The target was the 10 kDa chaperonin from Planctomycetota.

Target sequence: MASSSTNKQGIEIVEPIGTRVLIRKDEDKKITKVGIHLPDKIEIPTLTGRIVAISMQIDRDEDYPIKQYDRILFNPKNGVPVDFEGDNRLFVIPVEDVVAVFRKEE

Starting minibinder: SPELMRQIMEIRASLPPEDQREFMEAMGQLPEEDQREYVEFVQEEPDLHAPVKMQALQNQLRQVRYRRAQ

In silico complex, binder last:
């Protein structure tokens, strides 16, 4: 506390509120598995991503079926983009737009 | 775990100097299982910028603190 951060405000963070999550959308890909470049006319956006942060309300409710870092399938319709120092893959979405979570079985 | 510590120090080195103390303080408050989850996330996500690395860590630490206050 008393050292390197005295002249700097803390790191600005984006905290989702209500029943919202901050997600990072997976990057769109233009190249097929075999290395053939797709025509520029088609870019297939992904609807998958990862939960970066969850709201305090979700965090306190153990009945919500999602956790930080979950890989998700989501509906982008109501997403709010976050411009976060050049990382343009961040969105705040309502939790109801999380359609599915990819799970590993223990 | 020596391997986990190496991975944590590598992530620390990737952050601006002004963030490194806060990073280590937060990491030191996480149980080892939570540290592993964080490290896995940072290693798996391509082109993750320092503010996003700190964002995830702080959210995770808040969750840990809440559980401890139960």
């Amino acid at each position: 506390m008393a050292s390197s951060s005295t002249n700097k405000q803390g790191i600005e963070i984006v905290e989702p509120i209500g029943t919202r999550v901050l997600i990072r959308k997976d990057e769109d890909k233009k190249i097929t598995k075999v290395g053939i470049h797709l025509p520029d006319k088609i870019e297939i956006p992904t609807l998958t991503g990862r939960i970066v942060a969850i709201s305090m309300q979700i965090d306190r409710d153990e009945d919500y079926p999602i956790k930080q870092y979950d890989r998700i399938l989501f509906n982008p319709k109501n997403g709010v983009p976050v411009d976060f120092e050049g990382d343009n893959r961040l969105f705040v979405i309502p939790v109801e737009d999380v359609v599915a979570v990819f799970r590993k079985e223990e | 775990s020596p391997e986990l510590m190496r991975q944590i120090m590598e992530i620390r080195a990737s952050l601006p100097p002004e963030d490194q103390r806060e990073f280590m303080e937060a990491m030191g408050q996480l149980p080892e299982e939570d540290q592993r989850e964080y490290v896995e996330f940072v290693q798996e996500e391509p082109d993750l910028h320092a503010p996003v690395k700190m964002q995830a860590l702080q959210n995770q630490l808040r969750q840990v603190r809440y559980r401890r206050a139960q």

Every structure and outcome here was predicted by computation, and none was measured.

The first trial made two swaps in the binder's fourth helix, A56K and N59Q, and ranked far lower than the start, which remained the reference, our best design so far. Binder A56 had rested against target Y69, while binder N59 had hydrogen-bonded to the backbone of target I54. The variant could not be placed reliably, so crowding by the longer side chains was only a plausible explanation.

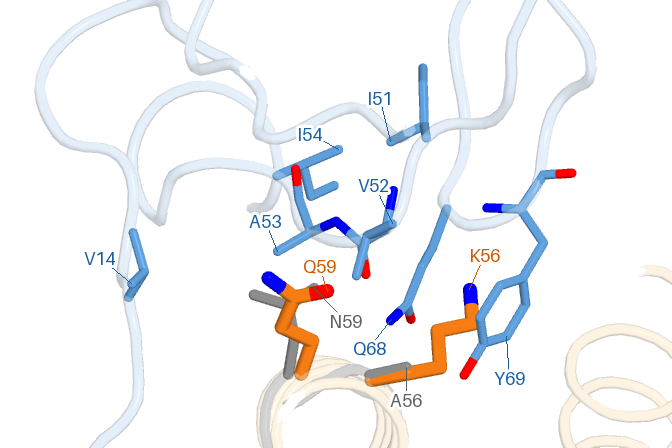
A56K and N59Q are overlaid on the reference pose near target I54, Q68 and Y69, with old side chains gray, new ones orange and target residues blue. Each close-up shows one of several predicted models, with close polar atoms joined by dashes; a bond that most other predictions lack is treated as absent in the text.

At the same positions, trial 2 tried A56M and N59Y, and it ranked far lower. The methionine lay against target V52 and Y69 but lacked alanine's backbone hydrogen bond to Y69. The tyrosine kept asparagine's contacts with target A53, I54 and Q68. Elsewhere, contacts with target R24, L22 and I54 slipped, suggesting that the added bulk disturbed how the helix sat.

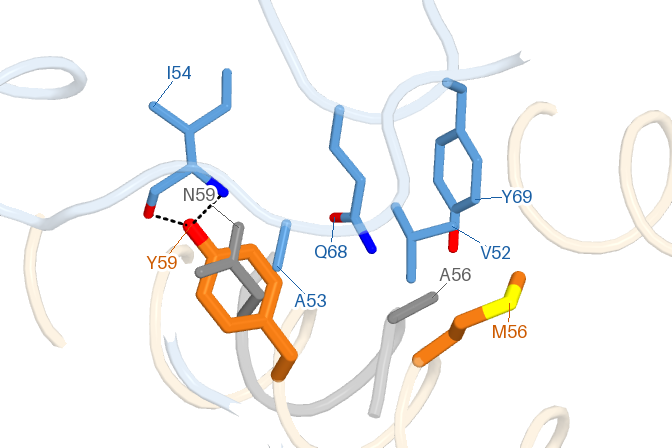
A56M and N59Y are shown beside target V52, A53, I54, Q68 and Y69.

Trial 3 paired P46W, in the loop before the fourth helix, with N59S, and the design ranked far below the reference. The backbone of binder P46 had hydrogen-bonded to target R24. Removing proline may have loosened the loop, and serine may have been too short to replace asparagine, but there was no trustworthy pose to check either idea against.

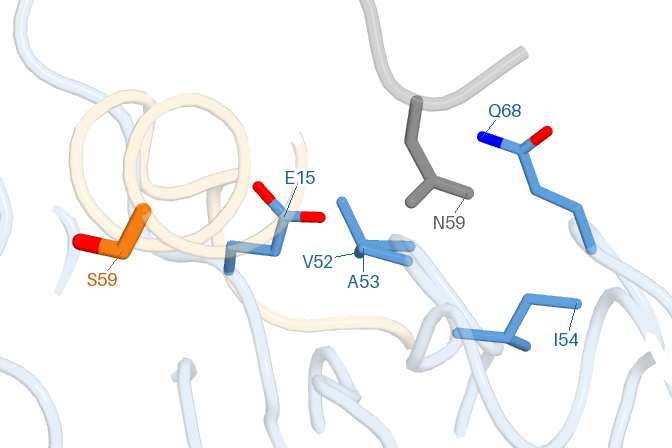
N59S is overlaid on the reference pose near target A53, I54 and Q68.

With Y38R in the third helix and L48E in the loop, trial 4 ranked far lower. The arginine leaned on target Y69, which tyrosine had only grazed, but the glutamate gave up leucine's packing against target R24. The binder shifted, losing the salt bridge from its E45 to target R50 and the backbone hydrogen bond from its D47 to target R24. Putting an acid near an arginine had not been enough to pair them.

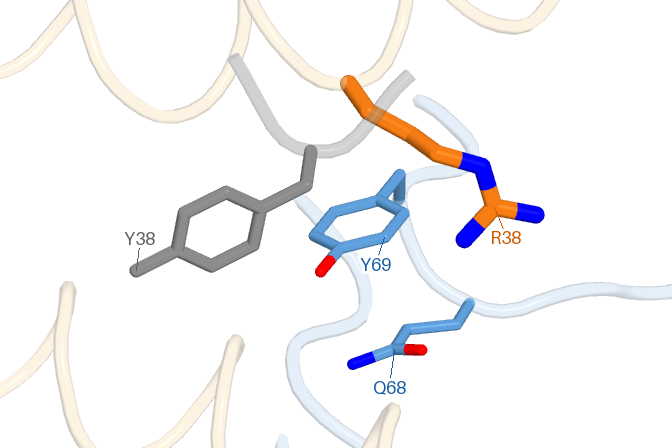
Y38R appears next to target Q68 and Y69.

Trial 5 brought F41Y and E45D, and ranked about level with the reference, so neither swap was kept. In the third helix, tyrosine covered target R50 and Y69 as phenylalanine had. In the loop, the shorter aspartate kept the salt bridge to target R24 and lost the one to R50, but also escaped the like charge of target D26. Binder D47 gained a bridge to target R89, so gains and losses may have cancelled.

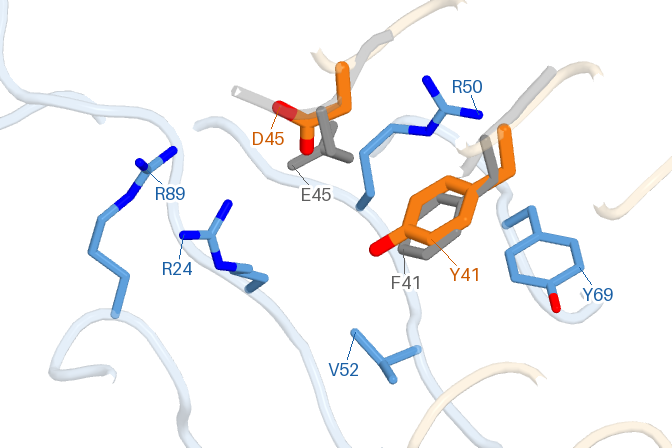
F41Y and E45D are drawn with target R24, R50, Y69 and R89.

Next came E40D and E44R, both in the third helix, and this sixth trial ranked lower. Binder position 40 lost only a glancing contact with target K104. At binder position 44, however, a salt bridge to target R50 became a meeting of two positive charges, and that repulsion seemed the likelier cause.

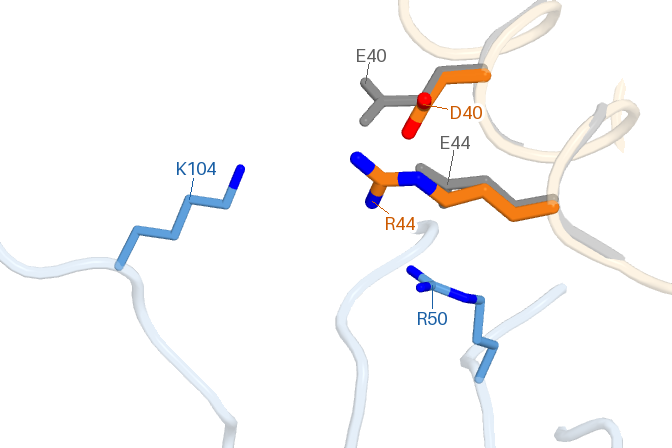
E40D and E44R are shown with target R50 and K104.

Trial 7 combined F41Y with Q63L, leaving the ranking essentially unchanged and the reference in place. The tyrosine again preserved the ring's contacts. In the fourth helix, leucine retained glutamine's packing against target I54 and D59 and added target M56, but could not hydrogen-bond to target Q68. Extra nonpolar contact may have offset the missing bond.

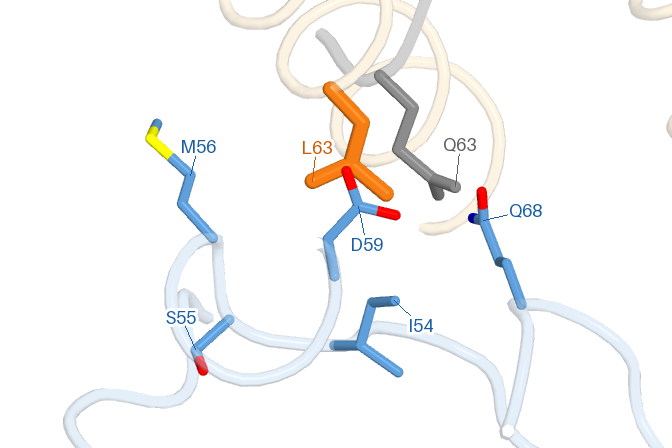
Q63L is seen among target I54, M56, D59 and Q68.

The swaps in trial 8 were E18W and Q60L, and the result ranked far lower. Binder position 18, in the second helix, went from no lasting contact to brushing target Q9. Binder Q60 had both packed against and hydrogen-bonded to target Y69, whereas leucine hardly reached it, and binder A56 lost its hold on that tyrosine too. This suggested that target Y69 favored a polar partner at binder position 60.

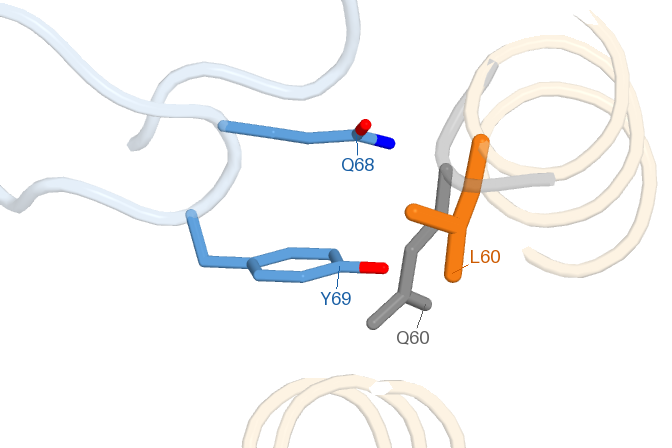
Q60L is pictured beside target Q68 and Y69.

D19L and R62Y, in trial 9, ranked lower than the reference. The leucine lost aspartate's contact with target I11. Binder R62 had formed a salt bridge with target E15, lain against M56 and hydrogen-bonded to the backbone of I54, while tyrosine merely skimmed M56. A long, positive side chain probably suited that spot better, though either swap could have contributed.

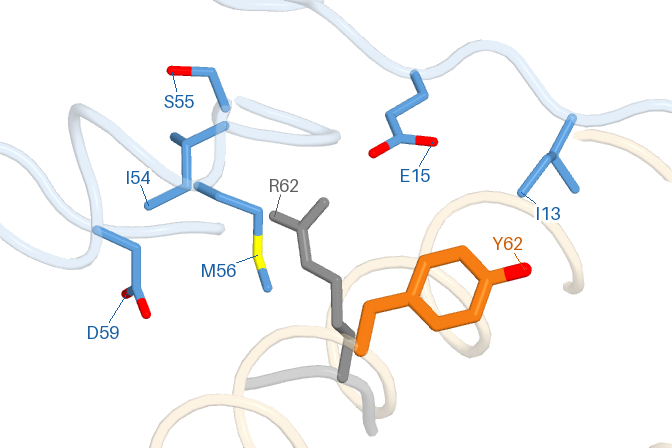
R62Y is shown near target E15, I54 and M56.

Trial 10 changed the loop with E45D and D47W, and ranked far lower. The new aspartate bridged to target R24 and R89 instead of R24 and R50. The tryptophan found no stable partner, and the backbone hydrogen bond from binder position 47 to target R24 disappeared. Since E45D had been tolerated in trial 5, suspicion fell mainly on D47W.

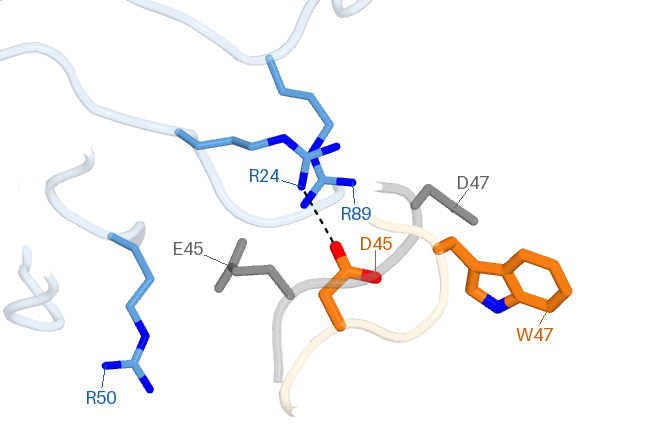
E45D and D47W appear with target R24, R50 and R89.

In trial 11, E44D and E45F produced a design that ranked far lower. Both glutamates had formed salt bridges with target R50, and binder E45 with target R24 as well. Now the aspartate scarcely reached R50, and the phenylalanine offered it only packing. Leaving those arginines without their acidic partners was probably costly.

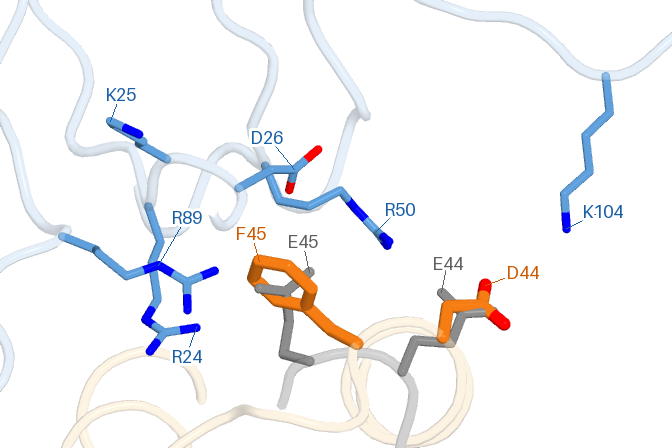
E44D and E45F are drawn near target R24, D26, R50 and K104.

Trial 12 introduced L48R and N59Q, and ranked far below the reference. The arginine lost leucine's contact with target R24, perhaps through repulsion, and binder D47 lost its backbone bond there. The longer glutamine hydrogen-bonded to the backbone of target V14 instead of I54 and left target Q68. Each replacement of binder N59 had now accompanied a large drop, though always alongside another swap.

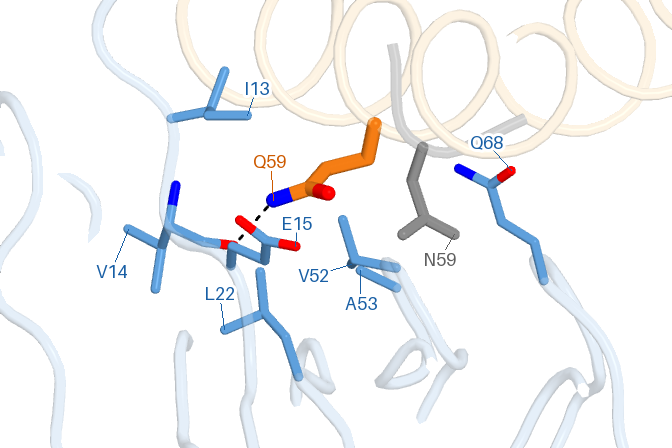
N59Q is shown among target I13, V14, A53 and Q68.

For trial 13, the swaps were E44K and P46F, and the variant ranked far lower. The original residues had supplied a salt bridge to target R50 and a backbone hydrogen bond to target R24. No dependable pose emerged, so the new contacts were unknown. Charge reversal beside R50, as in trial 6, and loss of the loop proline, as in trial 3, were both possible causes.

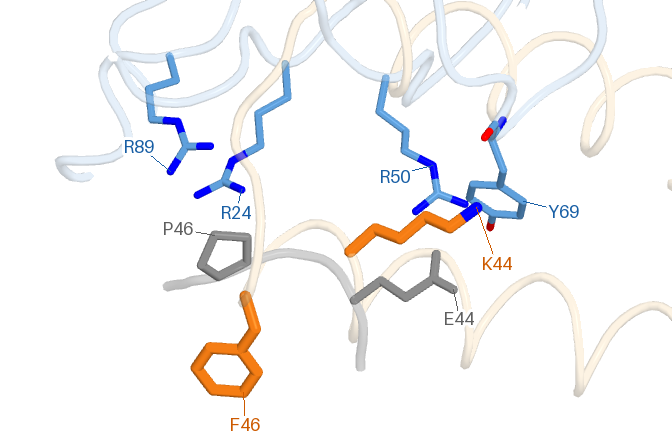
E44K and P46F are overlaid on the reference pose near target R24, R50 and R89.

Trial 14 placed Q60H and Q63R in the fourth helix, and ranked higher, becoming the new reference. Histidine preserved both the hydrogen bond and the packing with target Y69. Arginine kept glutamine's contacts with target I54, D59 and Q68, while adding packing against Q68 and a salt bridge to D59. That charge pair was an attractive explanation, although neither swap was tested alone. Binder A56 let go of target Y69, as in trial 8, so that loss alone probably had not caused the earlier drop.

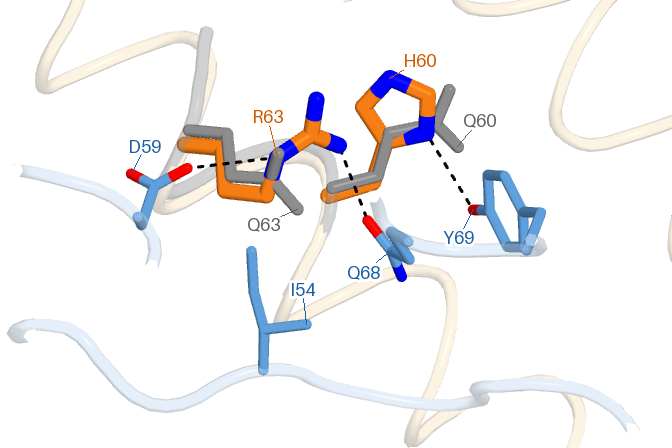
Q60H and Q63R are pictured with target I54, D59, Q68 and Y69.

On that background, trial 15 added E37Q and E45K, and ranked far lower. The glutamine rested on target Y69 just as glutamate had. The lysine paired with target D26, but surrendered the bridges to target R24 and R50 and sat near the positive target R89. Although binder D47 gained salt bridges, it and binder P46 both lost their backbone bonds to target R24. This largely basic patch seemed to suit a lysine poorly.

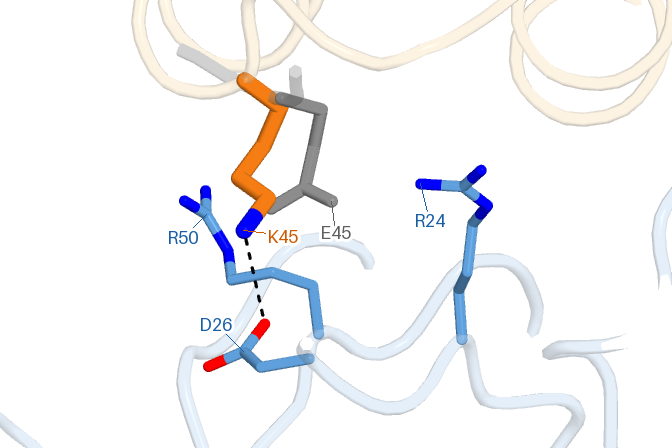
E45K appears beside target R24, D26 and R50.

With Q55L and Y66W, both in the fourth helix, trial 16 ranked higher, and both swaps joined the reference. Leucine gave up glutamine's contact with target I13 and its hydrogen bond to the backbone of target V14, and nestled among target V14, L22 and F84. Tryptophan covered target M56 and R60, as tyrosine had. A better match to the nonpolar patch, a broader ring, or both may have helped. Salt bridges also rearranged: target R24 passed from binder E45 to binder D47, which also reached target R89, and binder R67 paired with target D59.

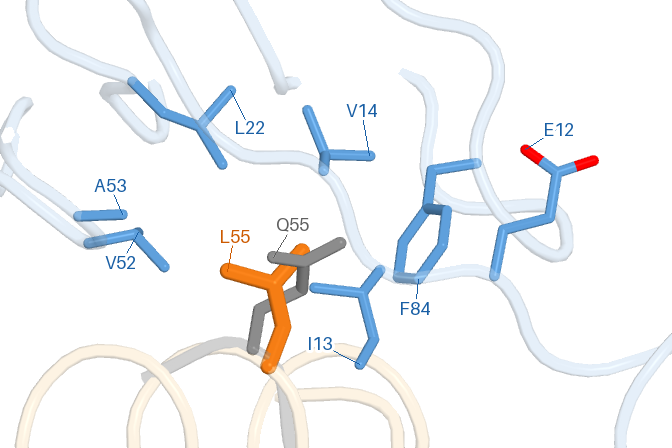
Q55L is seen among target I13, V14, L22 and F84.

Trial 17 tried E45Y and R67A, and ranked lower than the updated reference. The tyrosine lay against target R24 and R50 and hydrogen-bonded to target D26, but could not keep glutamate's salt bridge to R50. The alanine lost arginine's bridge to target D59, and binder D47 lost its backbone bond to target R24. The new contacts apparently did not repay those losses.

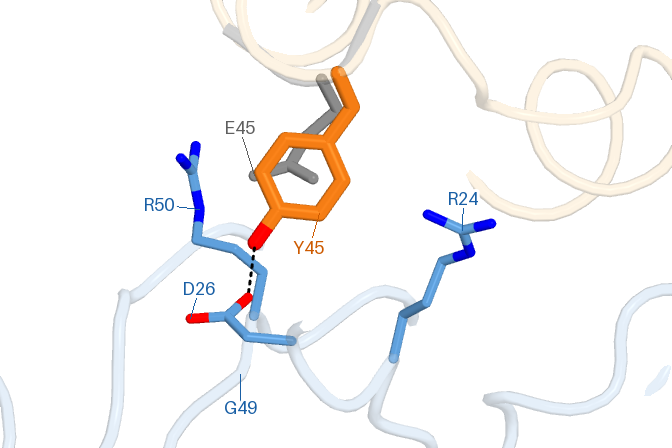
E45Y is drawn with target R24, D26 and R50.

The best design overall was therefore the one from trial 16. It carried Q55L, Q60H, Q63R and Y66W, ranked higher than the start, and had a confidently predicted interface.

Final sequence: SPELMRQIMEIRASLPPEDQREFMEAMGQLPEEDQREYVEFVQEEPDLHAPVKMLALQNHLRRVRWRRAQ

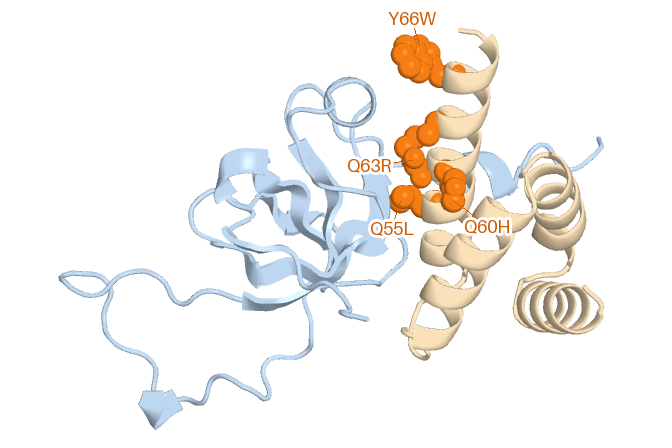
The whole final complex shows the target in pale blue and the binder in pale orange, with side chains that differ from the start as orange spheres.

So what did this target want from a binder? Along the fourth helix, the predictions favored a nonpolar side chain at binder position 55 against target V14, L22 and F84, a hydrogen-bonding one at 60 for target Y69, and a broad aromatic at 66 over target M56 and R60. They also favored arginines facing the target's acids, with binder R62 meeting E15 and binder R63 and R67 meeting D59. The small A56 and the polar N59 of the binder seemed best left alone.

In the third helix and loop, the predictions favored an aromatic ring at binder position 41, either phenylalanine or tyrosine, and acids at 44, 45 and 47 facing target R24, R50, R89 and K104. Binder P46 and L48 were worth keeping, as was the backbone bond from binder D47 to target R24, whose loss recurred in lower-ranking designs. The things to avoid on the binder were positive charge at 44 or 45, aromatics at 45 through 47, charge at 48, bulk at 56, and leucine at 60. Because every swap came with a partner, each of these preferences remained an inference from paired changes.